# Fitting a nanobody to a DUF3194 domain-containing protein

The starting design is a 123-residue nanobody lying mainly against the helices of its target, a DUF3194 domain-containing protein.

Target: MAELHQATVEWSGDRTLATVFLAAASRPNCSAQITESGEQAHLTVVVEHESLQELRDIVDRLLVAFADIEGE

Starting design: EVQLVESGGGLVKPGGSLRLSCAASGFTIDDYATAWFRQAPGKEREFVSAINEDGEDVYARSVKGRFTISRDNAKNSLYLQMNSLRAEDTAVYYCAAIYTDYYGGEPYVVLYWGQGTLVTVSS

A model of the two together, with the target as the first chain:
Amino acid sequence: MAELHQATVEWSGDRTLATVFLAAASRPNCSAQITESGEQAHLTVVVEHESLQELRDIVDRLLVAFADIEGE
Amino acid sequence: EVQLVESGGGLVKPGGSLRLSCAASGFTIDDYATAWFRQAPGKEREFVSAINEDGEDVYARSVKGRFTISRDNAKNSLYLQMNSLRAEDTAVYYCAAIYTDYYGGEPYVVLYWGQGTLVTVSS
């Protein structure tokens, strides 16, 4: 039987930035949702893959992308 | 129908400049957050810059200080001024319109993408 591995990436902060992160997470194997409260938002990205190594690689690339957007 | 059409890409030497344009139709450009993304061959699409409805802009670290996002409401267009271009800026550049809407009480992002314009930075 094929196993499906799952990881969840969460981020909270500025609503505008969360929307940009959601757009950046628009990629294969990723499902993203935002919950907003005023000028703050909570982003949840669920990543799934049959290979645990590929799952880790996808999550790592996602976190790098977020850091690049968030960086000064 | 919402459409975004990019133009202005081309071949440029390192250190050069290009100005990309994105003509919008089917919506008013300053009613939405809008953005530029790019994709180099064999790489994932990455964020370049965005501007929200209030005119606040955000830049990826790799382009900050070199690229400037702007818009012209009279022409219903989004622009990206690219200065001090480097080989690593070579990519297809995409224009996007971004908004968060609520359908059935749940938030979702609606993305509209252009077809892309190629920028090649080479000696």

Numbering is sequential along each chain, not by antibody convention. The binder's framework contributes Phe37 against target Ala23 and Ala24, and Phe47 against target Val20 and Ile69. Its CDR3 loop sets Ile98, Val109 and Leu111 on target Thr19, Leu22 and Ala23, respectively.

Every structure and outcome here is a computed prediction, not a laboratory measurement. Each mutant is built from, and compared with, the best design so far, called the incumbent.

## Val58 to Ala

Q: Is the Val58 to Ala mutant a poorer binder than the starting design?

A: Yes, it is predicted to be poorer. Val58, in CDR2, only grazes target Leu17, yet with alanine the binder has no reliable placement. Even this light hydrophobic contact may matter.

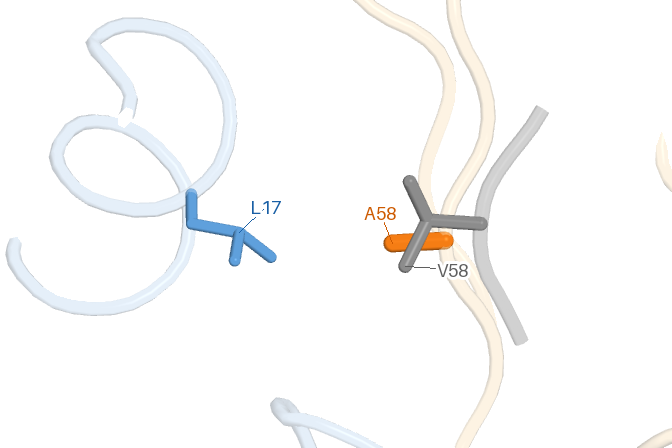
Val58 to Ala beside target Leu17, with the old side chain gray, the new one orange and the target blue. The close-ups each come from a single predicted structure, whose polar contacts are dashed; only those that persist from model to model count as bonds in the text.

## Pro107 to Phe

Q: Does Pro107 to Phe disrupt association with the target?

A: No, predicted association is about the same, so the incumbent stays. In CDR3, proline brushes Ile34 on a target strand, whereas phenylalanine rests against target Glu36, with no evident benefit.

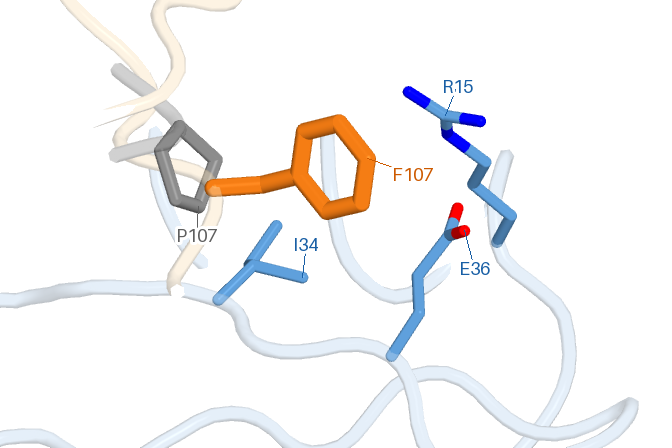
Pro107 to Phe near target Arg15, Ile34 and Glu36.

## Tyr99 to Ile

Q: Could Tyr99 to Ile boost affinity?

A: Yes, predicted binding improves, and this mutant becomes the incumbent. Neither side chain keeps a steady hold on the target from this CDR3 position, so contacts do not explain the gain.

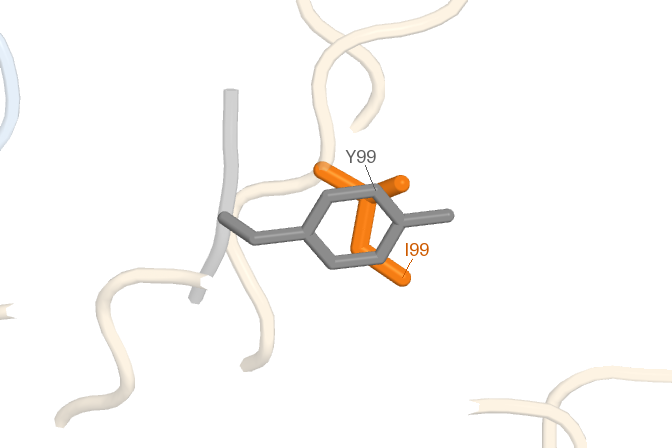
Tyr99 to Ile, with no target residue close enough to draw.

## Leu111 to Ala

Q: Does Leu111 to Ala make a poorer binder?

A: No, it is modelled as roughly equivalent, and leucine stays. Leucine touches target Ala23 and Ser26, while alanine reaches only the former. A new salt bridge from binder Lys64 to target Glu72 may compensate.

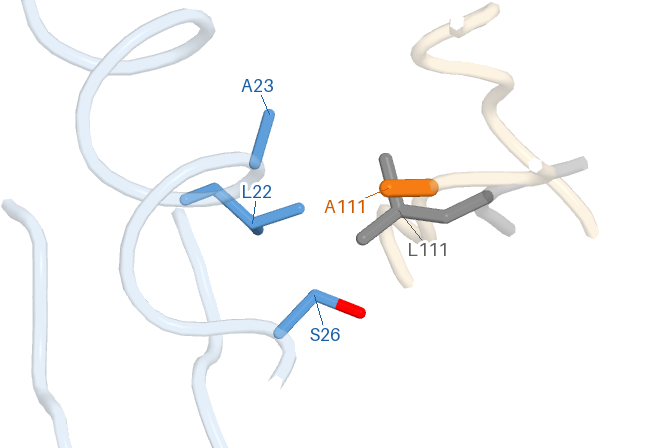
Leu111 to Ala beside target Leu22, Ala23 and Ser26.

## Ile98 to Pro

Q: Does Ile98 to Pro disrupt association?

A: Yes, predicted association weakens. Proline keeps isoleucine's contact with target Thr19 but loses target Ala23, and binder Asn52 loses its hydrogen bond to target Thr16. New contacts from binder Ala50, Glu53 and Lys64 apparently cannot offset this.

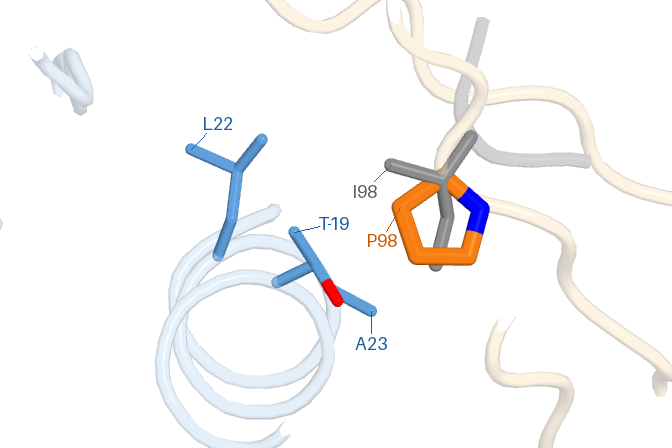
Ile98 to Pro near target Thr19, Leu22 and Ala23.

## Val109 to Trp

Q: Could Val109 to Trp strengthen binding?

A: No, binding is expected to stay about level, and valine remains. Tryptophan keeps valine's contacts with target Leu22 and Ile34 and adds target Glu36. The ring seems to fit without helping.

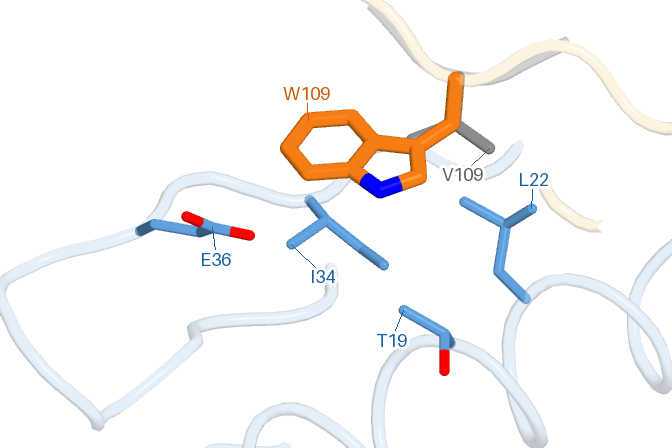
Val109 to Trp among target Thr19, Leu22, Ile34 and Glu36.

## Asn52 to Asp and Leu111 to Tyr

Q: Do Asn52 to Asp and Leu111 to Tyr make a poorer binder?

A: Yes, far poorer by prediction. Beforehand, Asn52 in CDR2 hydrogen-bonds to target Thr16, and Leu111 meets target Ala23 and Ser26. Afterward, no convincing complex emerges. The new charge, the bulkier ring or both could be responsible.

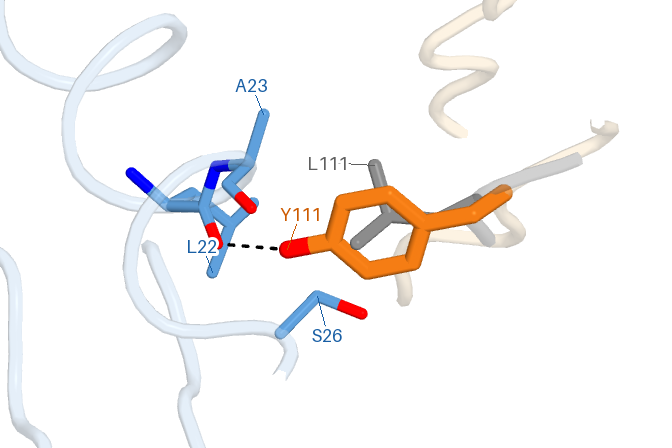
Leu111 to Tyr beside target Leu22, Ala23 and Ser26.

## Pro107 to Leu

Q: Does Pro107 to Leu disrupt association?

A: No, predicted association strengthens, giving a new incumbent. Proline had no steady target contact in the previous one, but leucine lies against target Ile34 and Glu36. Binder Thr100 and Tyr102 gain hydrogen bonds to target Arg15 and Glu36, respectively. A flexible aliphatic side chain may fit this strand better than proline or phenylalanine.

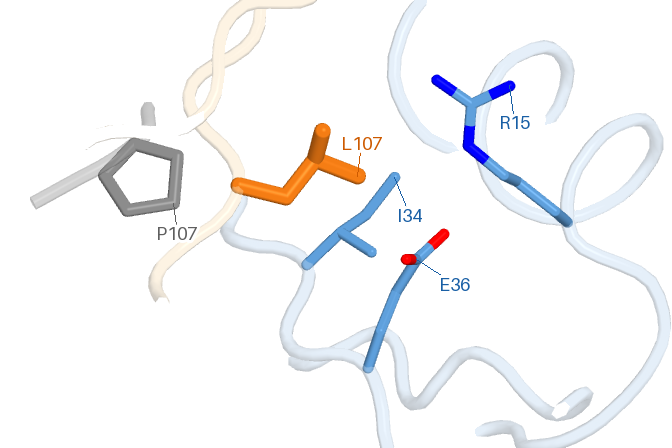
Pro107 to Leu near target Arg15, Ile34 and Glu36.

## Leu111 to Lys

Q: Could Leu111 to Lys boost affinity?

A: No, predicted binding falls sharply. Leucine covers target Leu22 and Ala23, while the lysine mutant cannot be placed with confidence. Since alanine is tolerated, the likely problem is putting a long, charged side chain on a nonpolar patch.

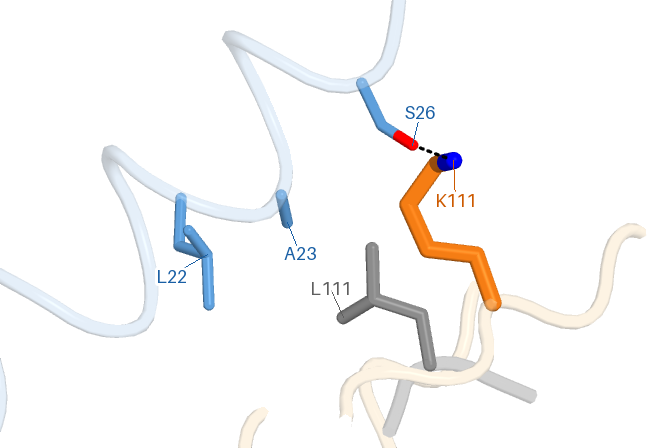
Leu111 to Lys beside target Leu22, Ala23 and Ser26.

## Tyr102 to Ile and Leu111 to Trp

Q: Is the mutant with Tyr102 to Ile and Leu111 to Trp a poorer binder?

A: Yes, it is predicted to be much poorer, with no dependable binding position. Isoleucine cannot supply tyrosine's side-chain hydrogen bonding near target Glu36, and tryptophan may crowd target Leu22 and Ala23. These CDR3 effects cannot be separated.

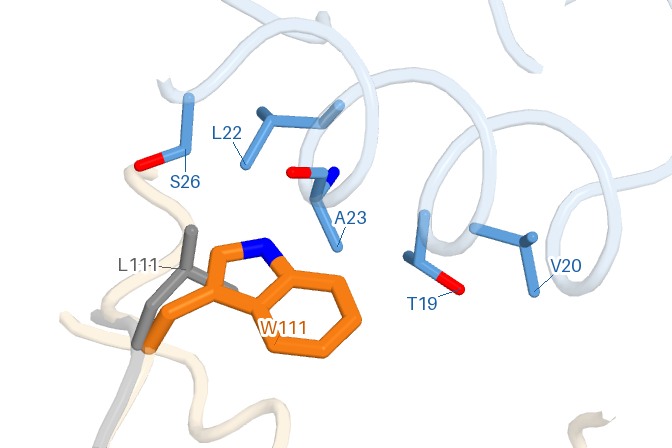
Leu111 to Trp, overlaid on the earlier design's pose, near target Leu22, Ala23 and Ser26.

## Ile98 to Leu and Tyr102 to Ser

Q: Do Ile98 to Leu and Tyr102 to Ser disrupt association?

A: No, modelled association improves, and both are carried forward. Position 98 shifts from target Thr19 and Ala23 to target Thr19 and Val20, while serine preserves the hydrogen bond to target Glu36 with less bulk. Binder Gly105 gains a backbone hydrogen bond with that glutamate, and binder Leu107 reaches target Arg15. Neither replacement can be credited alone.

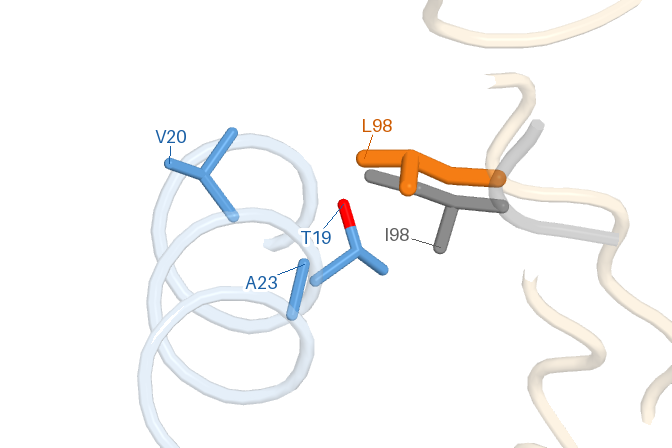
Ile98 to Leu beside target Thr19, Val20 and Ala23.

## Val109 to Leu and Leu111 to Phe

Q: Could Val109 to Leu with Leu111 to Phe strengthen binding?

A: No, predicted binding drops steeply. Both original residues touch target Leu22, with Leu111 also on target Ala23, but the mutant finds no trustworthy fit. Position 109 tolerated tryptophan earlier, so suspicion falls on the ring at 111, without proof.

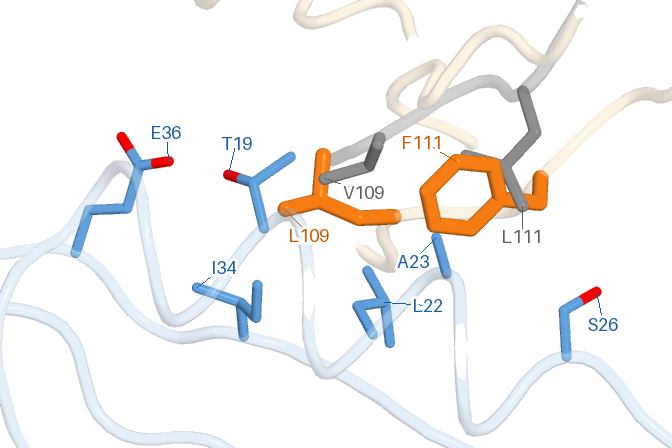
Val109 to Leu and Leu111 to Phe around target Leu22, Ala23 and Ile34.

## Glu53 to Tyr and Val109 to Met

Q: Do Glu53 to Tyr and Val109 to Met make a poorer binder?

A: Yes, computed binding is far poorer, and placement becomes uncertain. Tyrosine cannot keep the salt bridge from Glu53, in CDR2, to target Arg15, and methionine may upset valine's fit against target Leu22. Either could explain the loss.

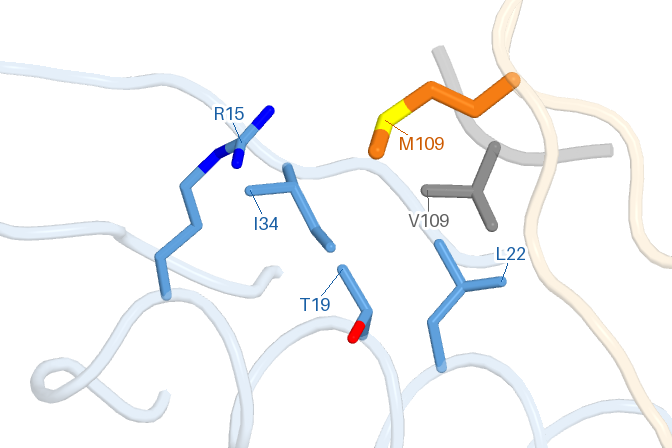
Val109 to Met, overlaid on the earlier design's pose, near target Arg15, Thr19, Leu22 and Ile34.

## Ala33 to Thr

Q: Does Ala33 to Thr disrupt association?

A: No, association is predicted to improve, and this becomes the incumbent. In CDR1, alanine skims target Thr19, while threonine also brushes target Thr16 and Val20. It may fill a small gap, though such light contacts explain little.

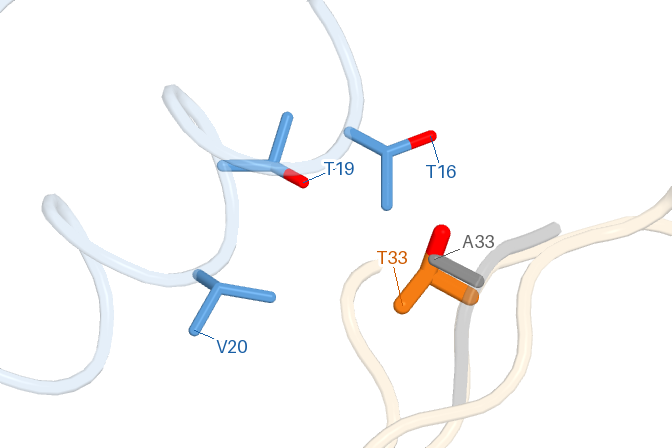
Ala33 to Thr near target Thr16, Thr19 and Val20.

## Leu107 to Tyr

Q: Could Leu107 to Tyr boost affinity?

A: No, predicted binding declines. Tyrosine still meets target Arg15, Ile34 and Glu36, even hydrogen-bonding to the arginine, but loses leucine's backbone hydrogen bond with target Ile34. Bonds from binder Gly105 to target Glu36 and binder Glu106 to target Gln33 also vanish, suggesting that the ring nudges CDR3 off the strand.

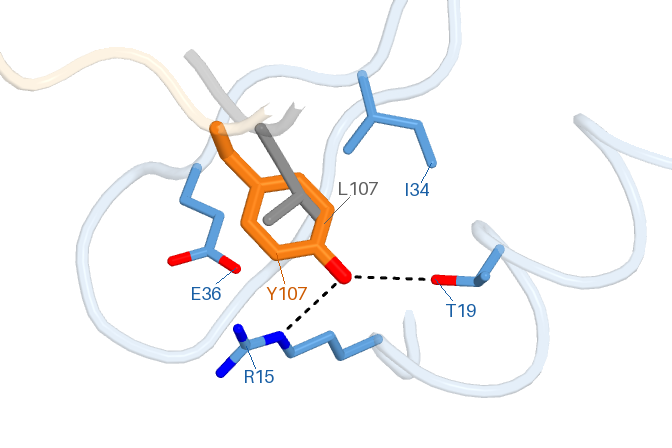
Leu107 to Tyr among target Arg15, Thr19, Ile34 and Glu36.

## Leu98 to Phe

Q: Is the Leu98 to Phe mutant a poorer binder?

A: Yes, it is predicted to be far poorer. Both side chains contact target Thr19, Val20 and Ala23, but binder Phe37 and Glu44 lose their packing against target Ala24 and Arg27, and binder Glu106 loses its hydrogen bond to target Gln33. The larger ring may wedge the surfaces apart.

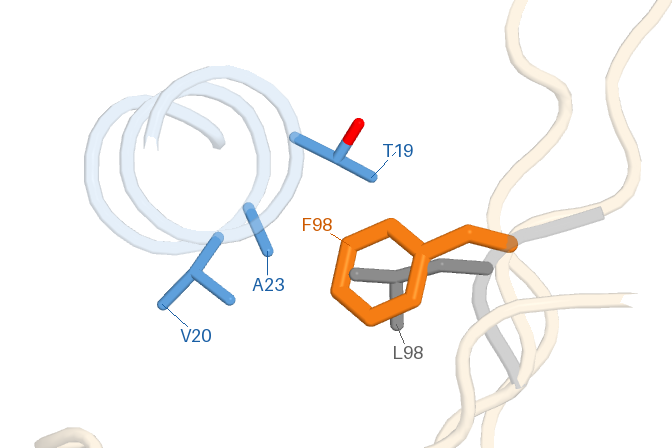
Leu98 to Phe beside target Thr19, Val20 and Ala23.

## What this target wants

The best design carries Ala33 to Thr, Ile98 to Leu, Tyr99 to Ile, Tyr102 to Ser and Pro107 to Leu. It is predicted to bind far better than the start, with a confidently modelled interface.

Final design: EVQLVESGGGLVKPGGSLRLSCAASGFTIDDYTTAWFRQAPGKEREFVSAINEDGEDVYARSVKGRFTISRDNAKNSLYLQMNSLRAEDTAVYYCAALITDSYGGELYVVLYWGQGTLVTVSS

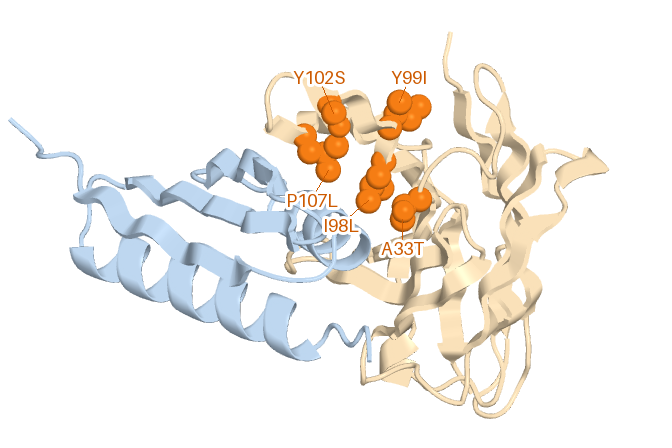
The final complex, with the target pale blue, the binder pale orange and side chains differing from the start as orange spheres.

The predictions favor nonpolar cover for the helical face spanning target Leu17 to Ala24, supplied by binder Phe37, Phe47, Val58, Leu98, Val109 and Leu111. Along the target strand, they favor leucine at binder position 107, with backbone hydrogen bonds from binder Gly105 and Leu107 to target Glu36 and Ile34. Polar links join binder Asn52, Arg61 and Glu106 to target Thr16, Asp68 and Gln33, respectively. Binder Thr33 and Ile99 help for less obvious reasons, and Ser102 is favored in combination with Leu98.

In the binder, the predictions argue against alanine at 58, proline or phenylalanine at 98, tyrosine at 107 and lysine at 111. Aromatic rings at 111 also look risky, though they appear only alongside other replacements. Overall, they favor medium-sized aliphatic side chains at the CDR3 packing positions, with the loop's backbone left free to pair with the target strand.